Q: A phenylalanine sits on a loop of this target, a bacterial alanine acetyltransferase. The target sequence is MRALRADDEAAFLEACRDSTALHHPWVSPPTDREGFAAYLARESASFRLLLVRRREDDALIGVFNLSQIVRGVFRSAYLGYYGFSATTGRGYMHEGMTLLVHHAFLTIGLHRIEANVRPENRASIALVRRSGFEREGYSPNYLFLDGAWRDHERWAIRREIWRPSEDVEVLAAPEEPASGP

The starting minibinder, 72 residues long, is SAAEWRRGDGGIEGNPLFLRHRIRELLARGGEALARSPRAREEFRRDMADIFKNHPPEMAAEFERMLEEAIR

The two are predicted to dock like this:
């Protein structure tokens, strides 16, 4: 897991264009160069973009974002994420979430991260539930999305309930050197 | 059309309704700590200023009114 960067553009855009059916209606990541450049430009103290690749072949697994990072007395952020069609449905996003939570708590120093998930997004709910998040609430008509006011479920993980795991077998480690054949 | 809040990485980044929900939740949880500590308020304002870079300028004024009310 590492920051998304400019030299990821070609692989990222191809993967997003191939994943439209997986992403719609839940997320709309960039599918052109201008959108990708604008996406990278959002990186800041309050917004982090993290790319996960498979160790053996560098296949794109997913992107995780931590947004609206507030520190001090809160030490919390919102979490967004999406996978790619070529690698979906194989448990890789769960391994990616393990890396994300580890990075958020131990590297960034957060205490809490939360995702607001539409109830109809069953795959996303299954992922956060499996990853140790707890459902803290239900927000009727929370956001205007796709032409209507949409309900959301609030899922969160905190340091007190977090069970660290070191078993990430197929995903590339942070800052891993390019040392293959 | 389903496109109005789907830009970016989860369709919710940059959404002003989402930011208002977060501000309300942060103030509900942390209002007492913020009321007791000028340093905590300064740190919070700094984090929020970074967040507001991606939002309309009136969000910062709205935030300050909400903060003042919460720490009364």
């Amino acid at each position: 897991m590492r920051a998304l960067r400019a030299d990821d553009e070609a692989a990222f855009l191809e993967a997003c264009r191939d994943s439209t059916a997986l992403h719609h209606p839940w997320v709309s990541p960039p599918t052109d160069r201008e959108g990708f450049a604008a996406y990278l430009a959002r990186e800041s103290a309050s917004f982090r973009l993290l790319l996960v690749r498979r160790r053996e072949d560098d296949a794109l697994i997913g992107v995780f974002n931590l947004s609206q990072i507030v520190r001090g007395v809160f030490r919390s952020a919102y979490l967004g994420y999406y996978g790619f069609s070529a690698t979906t449905g194989r448990g890789y996003m769960h391994e990616g979430m393990t890396l994300l939570v580890h990075h958020a708590f131990l590297t960034i120093g957060l205490h809490r991260i939360e995702a607001n998930v539409r109830p109809e997004n069953r795959a996303s709910i299954a992922l956060v539930r499996r990853s140790g998040f707890e459902r803290e609430g239900y927000s009727p008509n929370y956001l205007f999305l796709d032409g209507a006011w949409r309900d959301h479920e609030r899922w969160a993980i905190r340091r007190e309930i977090w069970r660290p795991s070191e078993d990430v077998e197929v995903l590339a480690a942070p800052e891993e050197p390019a040392s293959g054949p | 059309s389903a496109a109005e809040w789907r830009r970016g990485d989860g369709g919710i980044e940059g959404n002003p309704l989402f930011l208002r929900h977060r501000i309300r939740e942060l103030l509900a949880r942390g209002g007492e700590a913020l009321a007791r500590s000028p340093r905590a308020r300064e740190e919070f304002r700094r984090d929020m200023a970074d967040i507001f870079k991606n939002h309309p300028p009136e969000m910062a004024a709205e935030f300050e009114r909400m903060l003042e009310e919460a720490i009364r």

How should I read the outcomes?

A: Every structure and change in binding here is a computational prediction, not a measurement. Each variant is built on the best design so far and compared with it.

Q: What does tyrosine in place of Phe44 do in the binder's second helix?

A: Computed binding goes up. Phenylalanine rests against target Phe74, while tyrosine also reaches target Val70, and covering more of this hydrophobic loop may help. Tyr44 is carried forward.

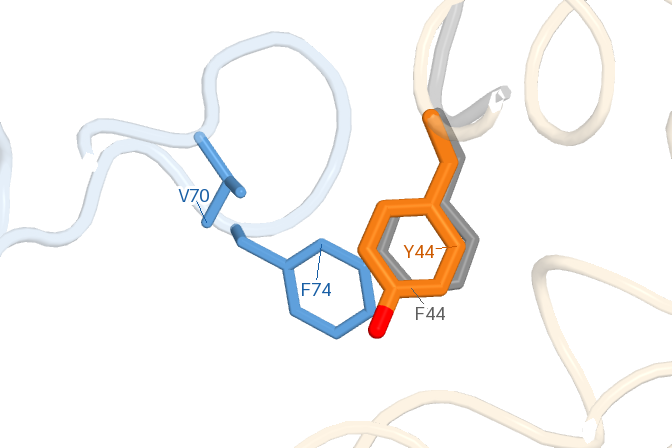
Tyrosine (orange) in place of Phe44 (gray), with target Val70 and Phe74 in blue. Here and below, any dashes link polar atoms that lie close in one sampled model; the discussion ignores those that don't recur across predictions.

Q: And isoleucine in place of Ser1, at the tip of the binder's opening loop?

A: The modelled interaction gets weaker. Serine has no lasting partner, and isoleucine only grazes the target. Elsewhere, binder Glu13 and His21 lose hydrogen bonds, which may account for the decline.

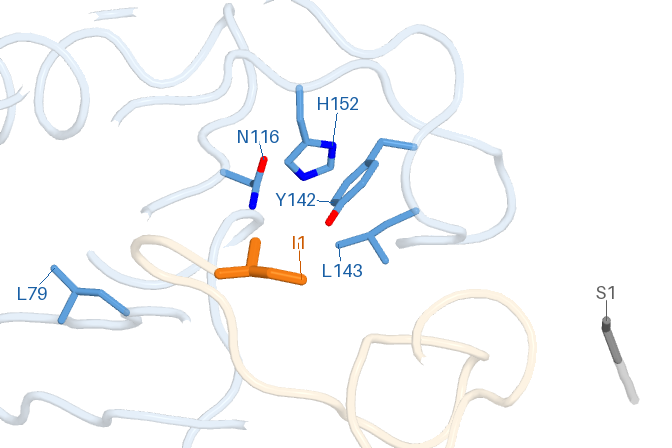
Isoleucine in place of Ser1, with target Leu79, Asn116 and Tyr142.

Q: What about valine in place of Phe18 in the first helix, with valine in place of Ala40 in the second?

A: Computed binding goes down sharply. Phe18 nestles among target Gln68, Tyr78, Tyr142 and Leu143, a pocket the smaller valine hardly reaches. Position 40 loses only a faint touch on target Val73, and the binder shifts. Losing the ring is the likelier cause, though neither substitution is isolated.

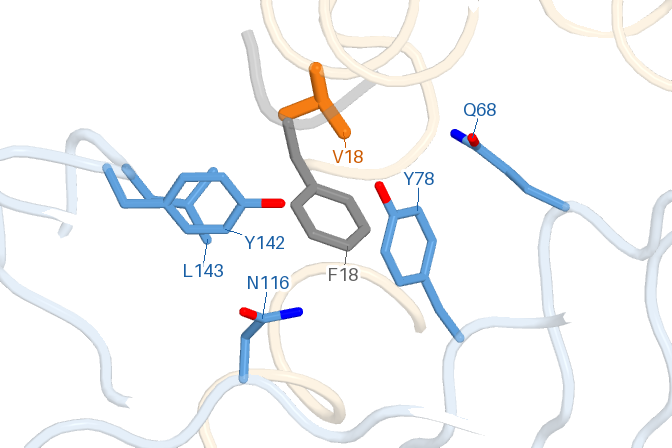
Valine in place of Phe18, with target Gln68, Tyr78, Tyr142 and Leu143.

Q: Lysine in place of Glu4, in the opening loop?

A: Computed binding stays about level. Neither side chain holds on to the target, which may be why reversing the charge matters little. Glu4 stays.

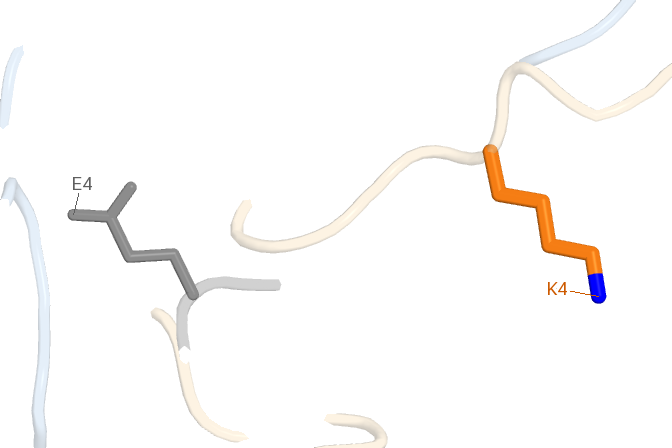
Lysine in place of Glu4, with no target residue near enough to draw.

Q: How does arginine in place of Glu25 fare in the first helix?

A: It makes the modelled interaction weaker. Glutamate forms a salt bridge with target Arg154 while lying near target Glu114. Arginine pairs with Glu114 instead, but brings positive charge close to target Arg112 and Arg154, and the binder moves. Repulsion plausibly outweighs the new pairing.

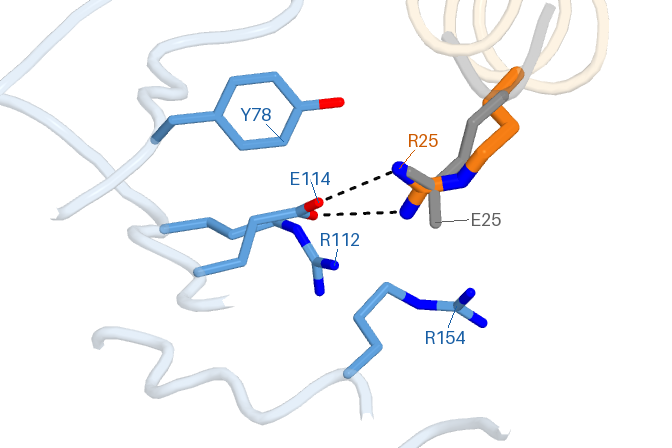
Arginine in place of Glu25, with target Arg112, Glu114 and Arg154.

Q: And histidine in place of Arg29, a turn along that helix?

A: Computed binding goes far down. Arginine, although near target Arg112, makes a salt bridge with target Glu114. Histidine, shorter and mostly neutral, finds no stable partner and the binder repositions, suggesting that reach and charge both count.

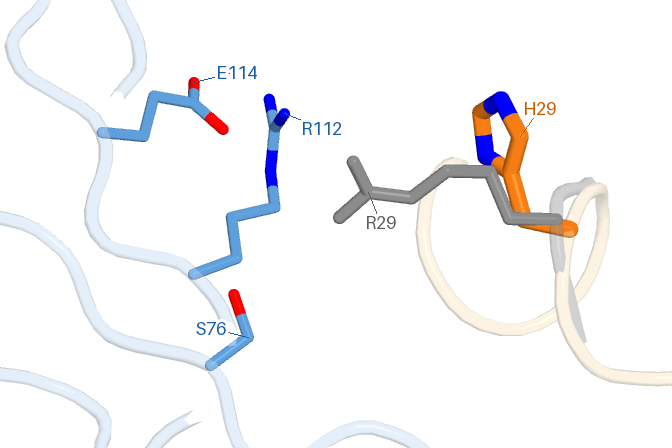
Histidine in place of Arg29, with target Ser76, Arg112 and Glu114.

Q: What happens with methionine in place of Leu26, also in the first helix?

A: The modelled interaction gets much weaker. Both residues lie against target Val70 and Phe74, so the local contacts don't explain it. The binder does shift, giving up hydrogen bonds to target Gln68 and Tyr142.

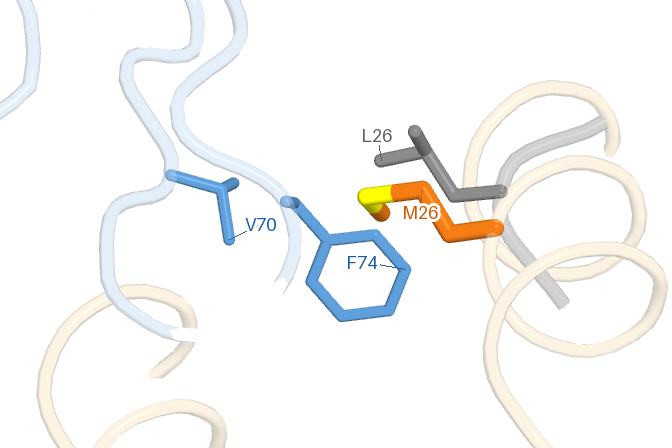
Methionine in place of Leu26, with target Val70 and Phe74.

Q: Phenylalanine in place of Glu13, in the opening loop?

A: Computed binding goes down steeply. Glutamate forms a salt bridge with target Arg42, touches target Phe47 and Ser67, and hydrogen bonds through its backbone to target Gln68. Phenylalanine merely leans on Arg42, so the loop probably loses a polar anchor.

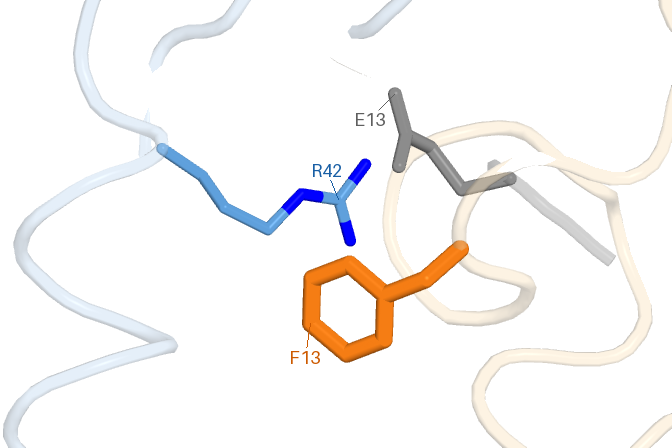
Phenylalanine in place of Glu13, with target Arg42.

Q: What about lysine in place of Leu17 and phenylalanine in place of Leu26, both in the first helix?

A: Together they leave the modelled interaction far weaker. Leu17 fits against target Leu143 and Trp149, a greasy surface that the charged lysine abandons. Phenylalanine keeps target Val70 and Phe74 and adds Ser76. Either the lost packing or the extra bulk could be responsible.

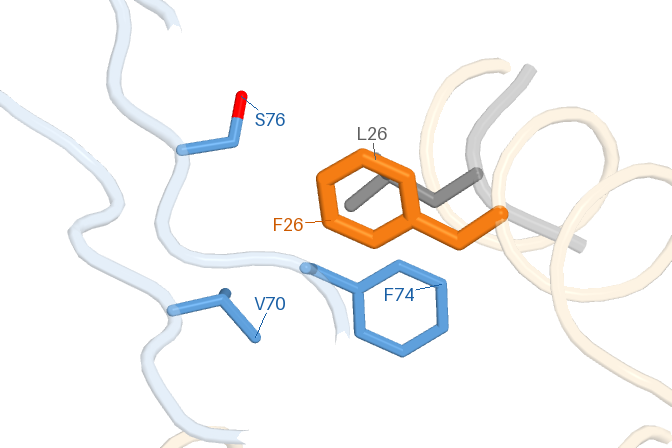
Phenylalanine in place of Leu26, with target Val70, Phe74 and Ser76.

Q: And valine in place of Leu17, with serine in place of Asp50 in the second helix?

A: Computed binding goes down by a wide margin. Valine falls short of target Leu143 and Trp149. Aspartate hydrogen bonds along target Ser44, Ala45 and Ser46, whereas serine holds only Ser46. The binder shifts, and both losses may contribute.

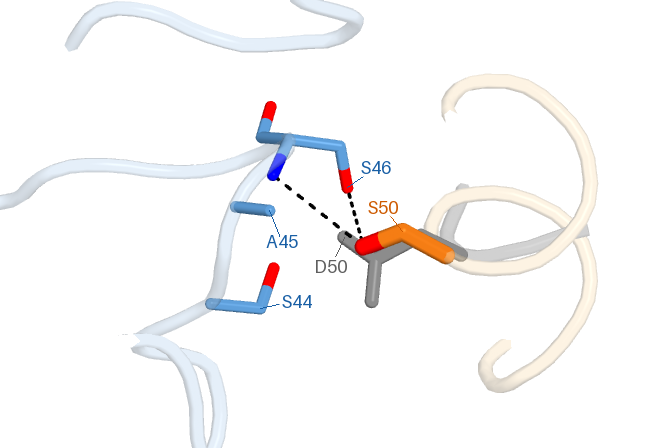
Serine in place of Asp50, with target Ser44, Ala45 and Ser46.

Q: What does valine in place of Ile51 do in the second helix?

A: The modelled interaction gets stronger. Isoleucine presses against target Ser46 and Gln68; valine keeps Gln68 and hydrogen bonds to Ser46 through its own backbone. The smaller side chain may let the binder resettle, as its Leu19 now meets target Gln68 and its Asp50 rests on target Ala45. Val51 joins Tyr44 in the best design so far.

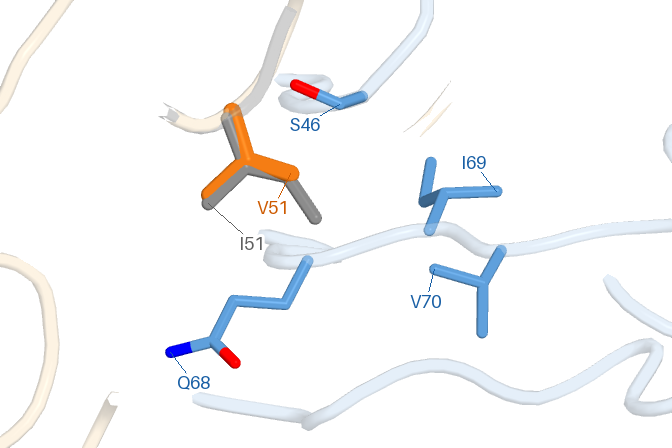
Valine in place of Ile51, with target Ser46 and Gln68.

Q: Glutamate in place of Arg7 in the opening loop, with asparagine in place of Tyr44?

A: Computed binding goes far down, and no reliable bound arrangement emerges. Beforehand, Arg7 skims target Trp26, Val27 and Ser28, and Tyr44 covers target Val70 and Phe74. A small polar asparagine may suit that patch poorly, but the new contacts are unknown and the charge reversal could also matter.

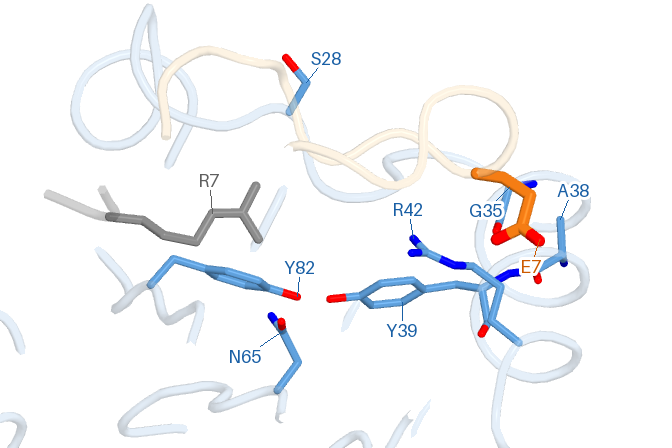
Glutamate in place of Arg7, overlaid on the earlier design's pose, with target Ser28, Tyr39 and Arg42.

Q: How about leucine in place of Glu4 and phenylalanine in place of Asn15, both in that loop?

A: The modelled interaction gets much weaker. Position 4 gains only a brush with target Asn116, and position 15 loses its light touch on target Leu143 and Leu145. The binder moves, and its Ile12 and Leu17 come away from target Leu143. The pair seems to disturb existing packing while adding little.

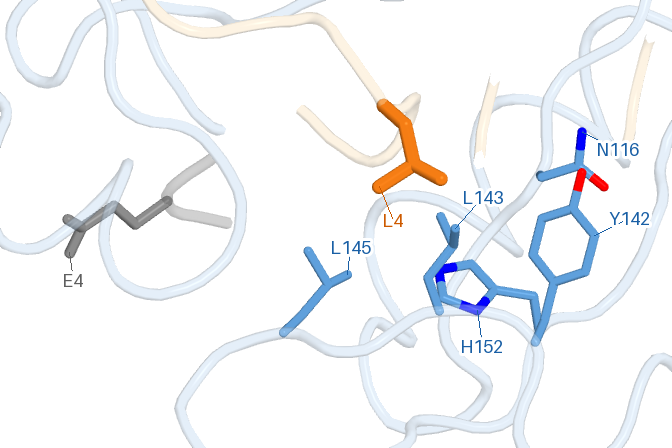
Leucine in place of Glu4, with target Asn116, Tyr142 and Leu143.

Q: Proline in place of Ala33, late in the first helix?

A: Computed binding goes down. Proline sits more fully on target Val73 than alanine does, but the binder shifts and its Val51 loses the hydrogen bond to target Ser46. Proline's rigid backbone may be awkward in this helix.

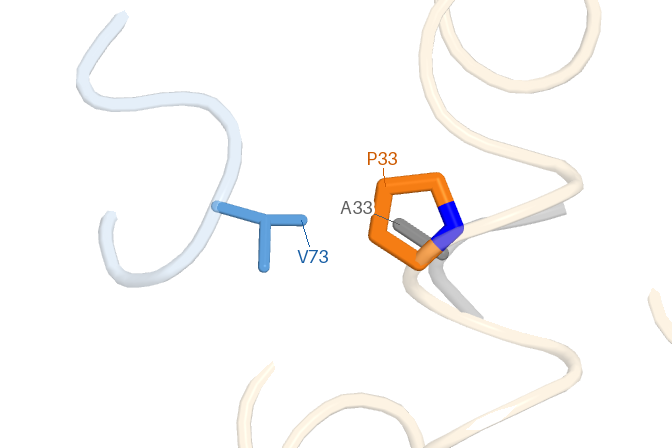
Proline in place of Ala33, with target Val73.

Q: What about lysine in place of Arg7, with valine in place of Leu26?

A: This variant's modelled interaction is far weaker. Of arginine's light contacts, lysine retains only target Ser28, while valine, like leucine, touches target Phe74. Those small differences explain little, though the binder moves and its Leu17 and Leu19 lose packing.

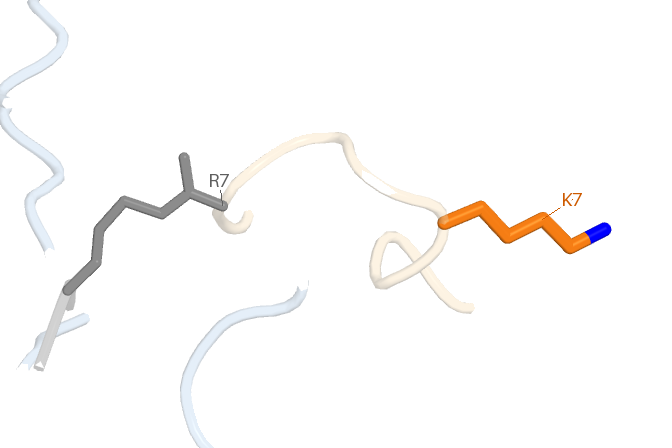
Lysine in place of Arg7, with no target residue close enough to show.

Q: And leucine in place of Glu25?

A: Computed binding goes down heavily. In the best design so far, Glu25 lies near target Glu114 without a steady salt bridge, so its own contacts don't explain the drop. Leucine engages nothing, and the binder shifts. Perhaps a hydrophobic side chain is ill suited to such charged surroundings.

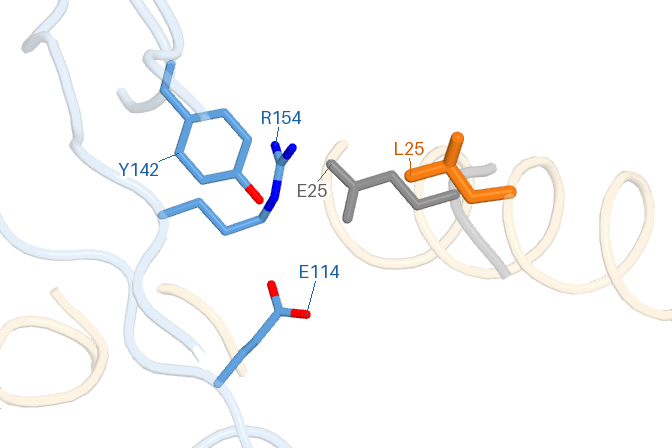
Leucine in place of Glu25, with target Glu114, Tyr142 and Arg154.

Q: What comes of proline in place of Asp9 in the opening loop, with phenylalanine in place of Tyr44?

A: The modelled interaction gets stronger, and both substitutions are kept. Aspartate only skirts the target, whereas proline settles against target Pro29, Pro30 and Tyr39, and binder Arg7 now engages target Pro25 and Trp26. Phenylalanine keeps tyrosine's contacts with target Val70 and Phe74, so these don't require the hydroxyl. Binder Val51 loses its hydrogen bond. Proline's fit among other rings is a plausible source of the gain, but it is not tested alone.

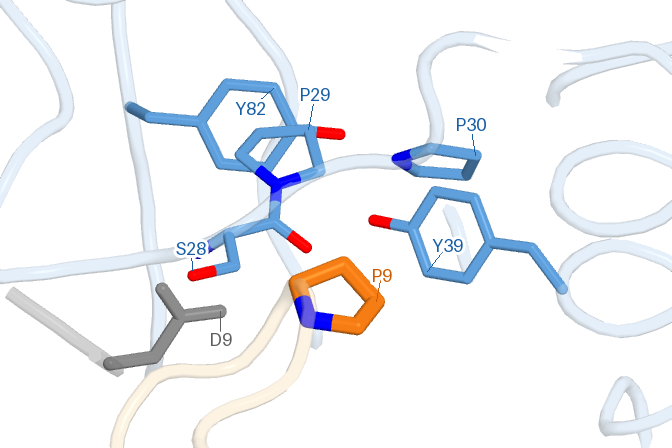
Proline in place of Asp9, with target Pro29, Pro30 and Tyr39.

Q: Which design is best overall?

A: That variant, with computed binding far above the start. Position 44 is phenylalanine again, so the net substitutions are proline in place of Asp9 and valine in place of Ile51. Its interface is predicted with confidence, and its sequence is SAAEWRRGPGGIEGNPLFLRHRIRELLARGGEALARSPRAREEFRRDMADVFKNHPPEMAAEFERMLEEAIR

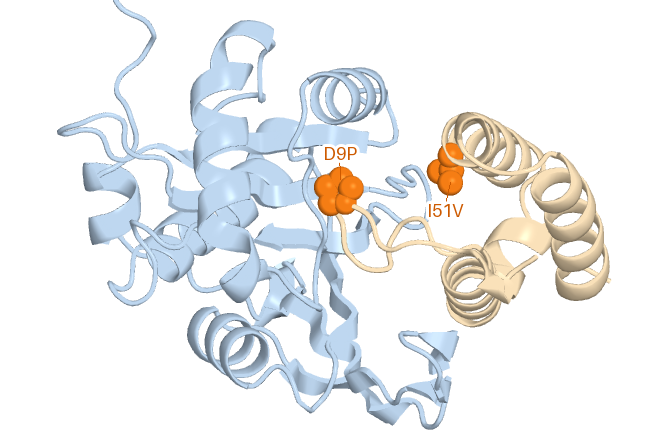
The whole final complex, with the target pale blue, the binder pale orange and the side chains that differ from the start as orange spheres.

Q: So what does this target want from a binder?

A: The predictions favor closely fitted hydrophobic side chains. Binder Leu26, Leu34 and an aromatic ring at 44 cover the target loop bearing Val70 and Phe74. Binder Ile12, Leu17 and Phe18 fill the surface formed by target Tyr78, Tyr142, Leu143 and Trp149. A compact valine suits position 51 beside target Gln68, and proline at 9 appears to suit the patch around target Tyr39.

They also favor matched polar groups on the binder: Glu13 for target Arg42, Glu25 for target Arg154, Arg22 and Arg29 for target Glu114, and Asp50 for the target loop around Ser46.

They argue against hydrophobic replacements for binder Glu13 or Glu25, reversing the charge at 25, histidine at 29 and proline at 33. Variants that shrink Leu17 or Phe18 also lose computed binding, though always alongside another substitution. Binder Leu26 is best left alone, since even methionine there makes the modelled interaction much weaker.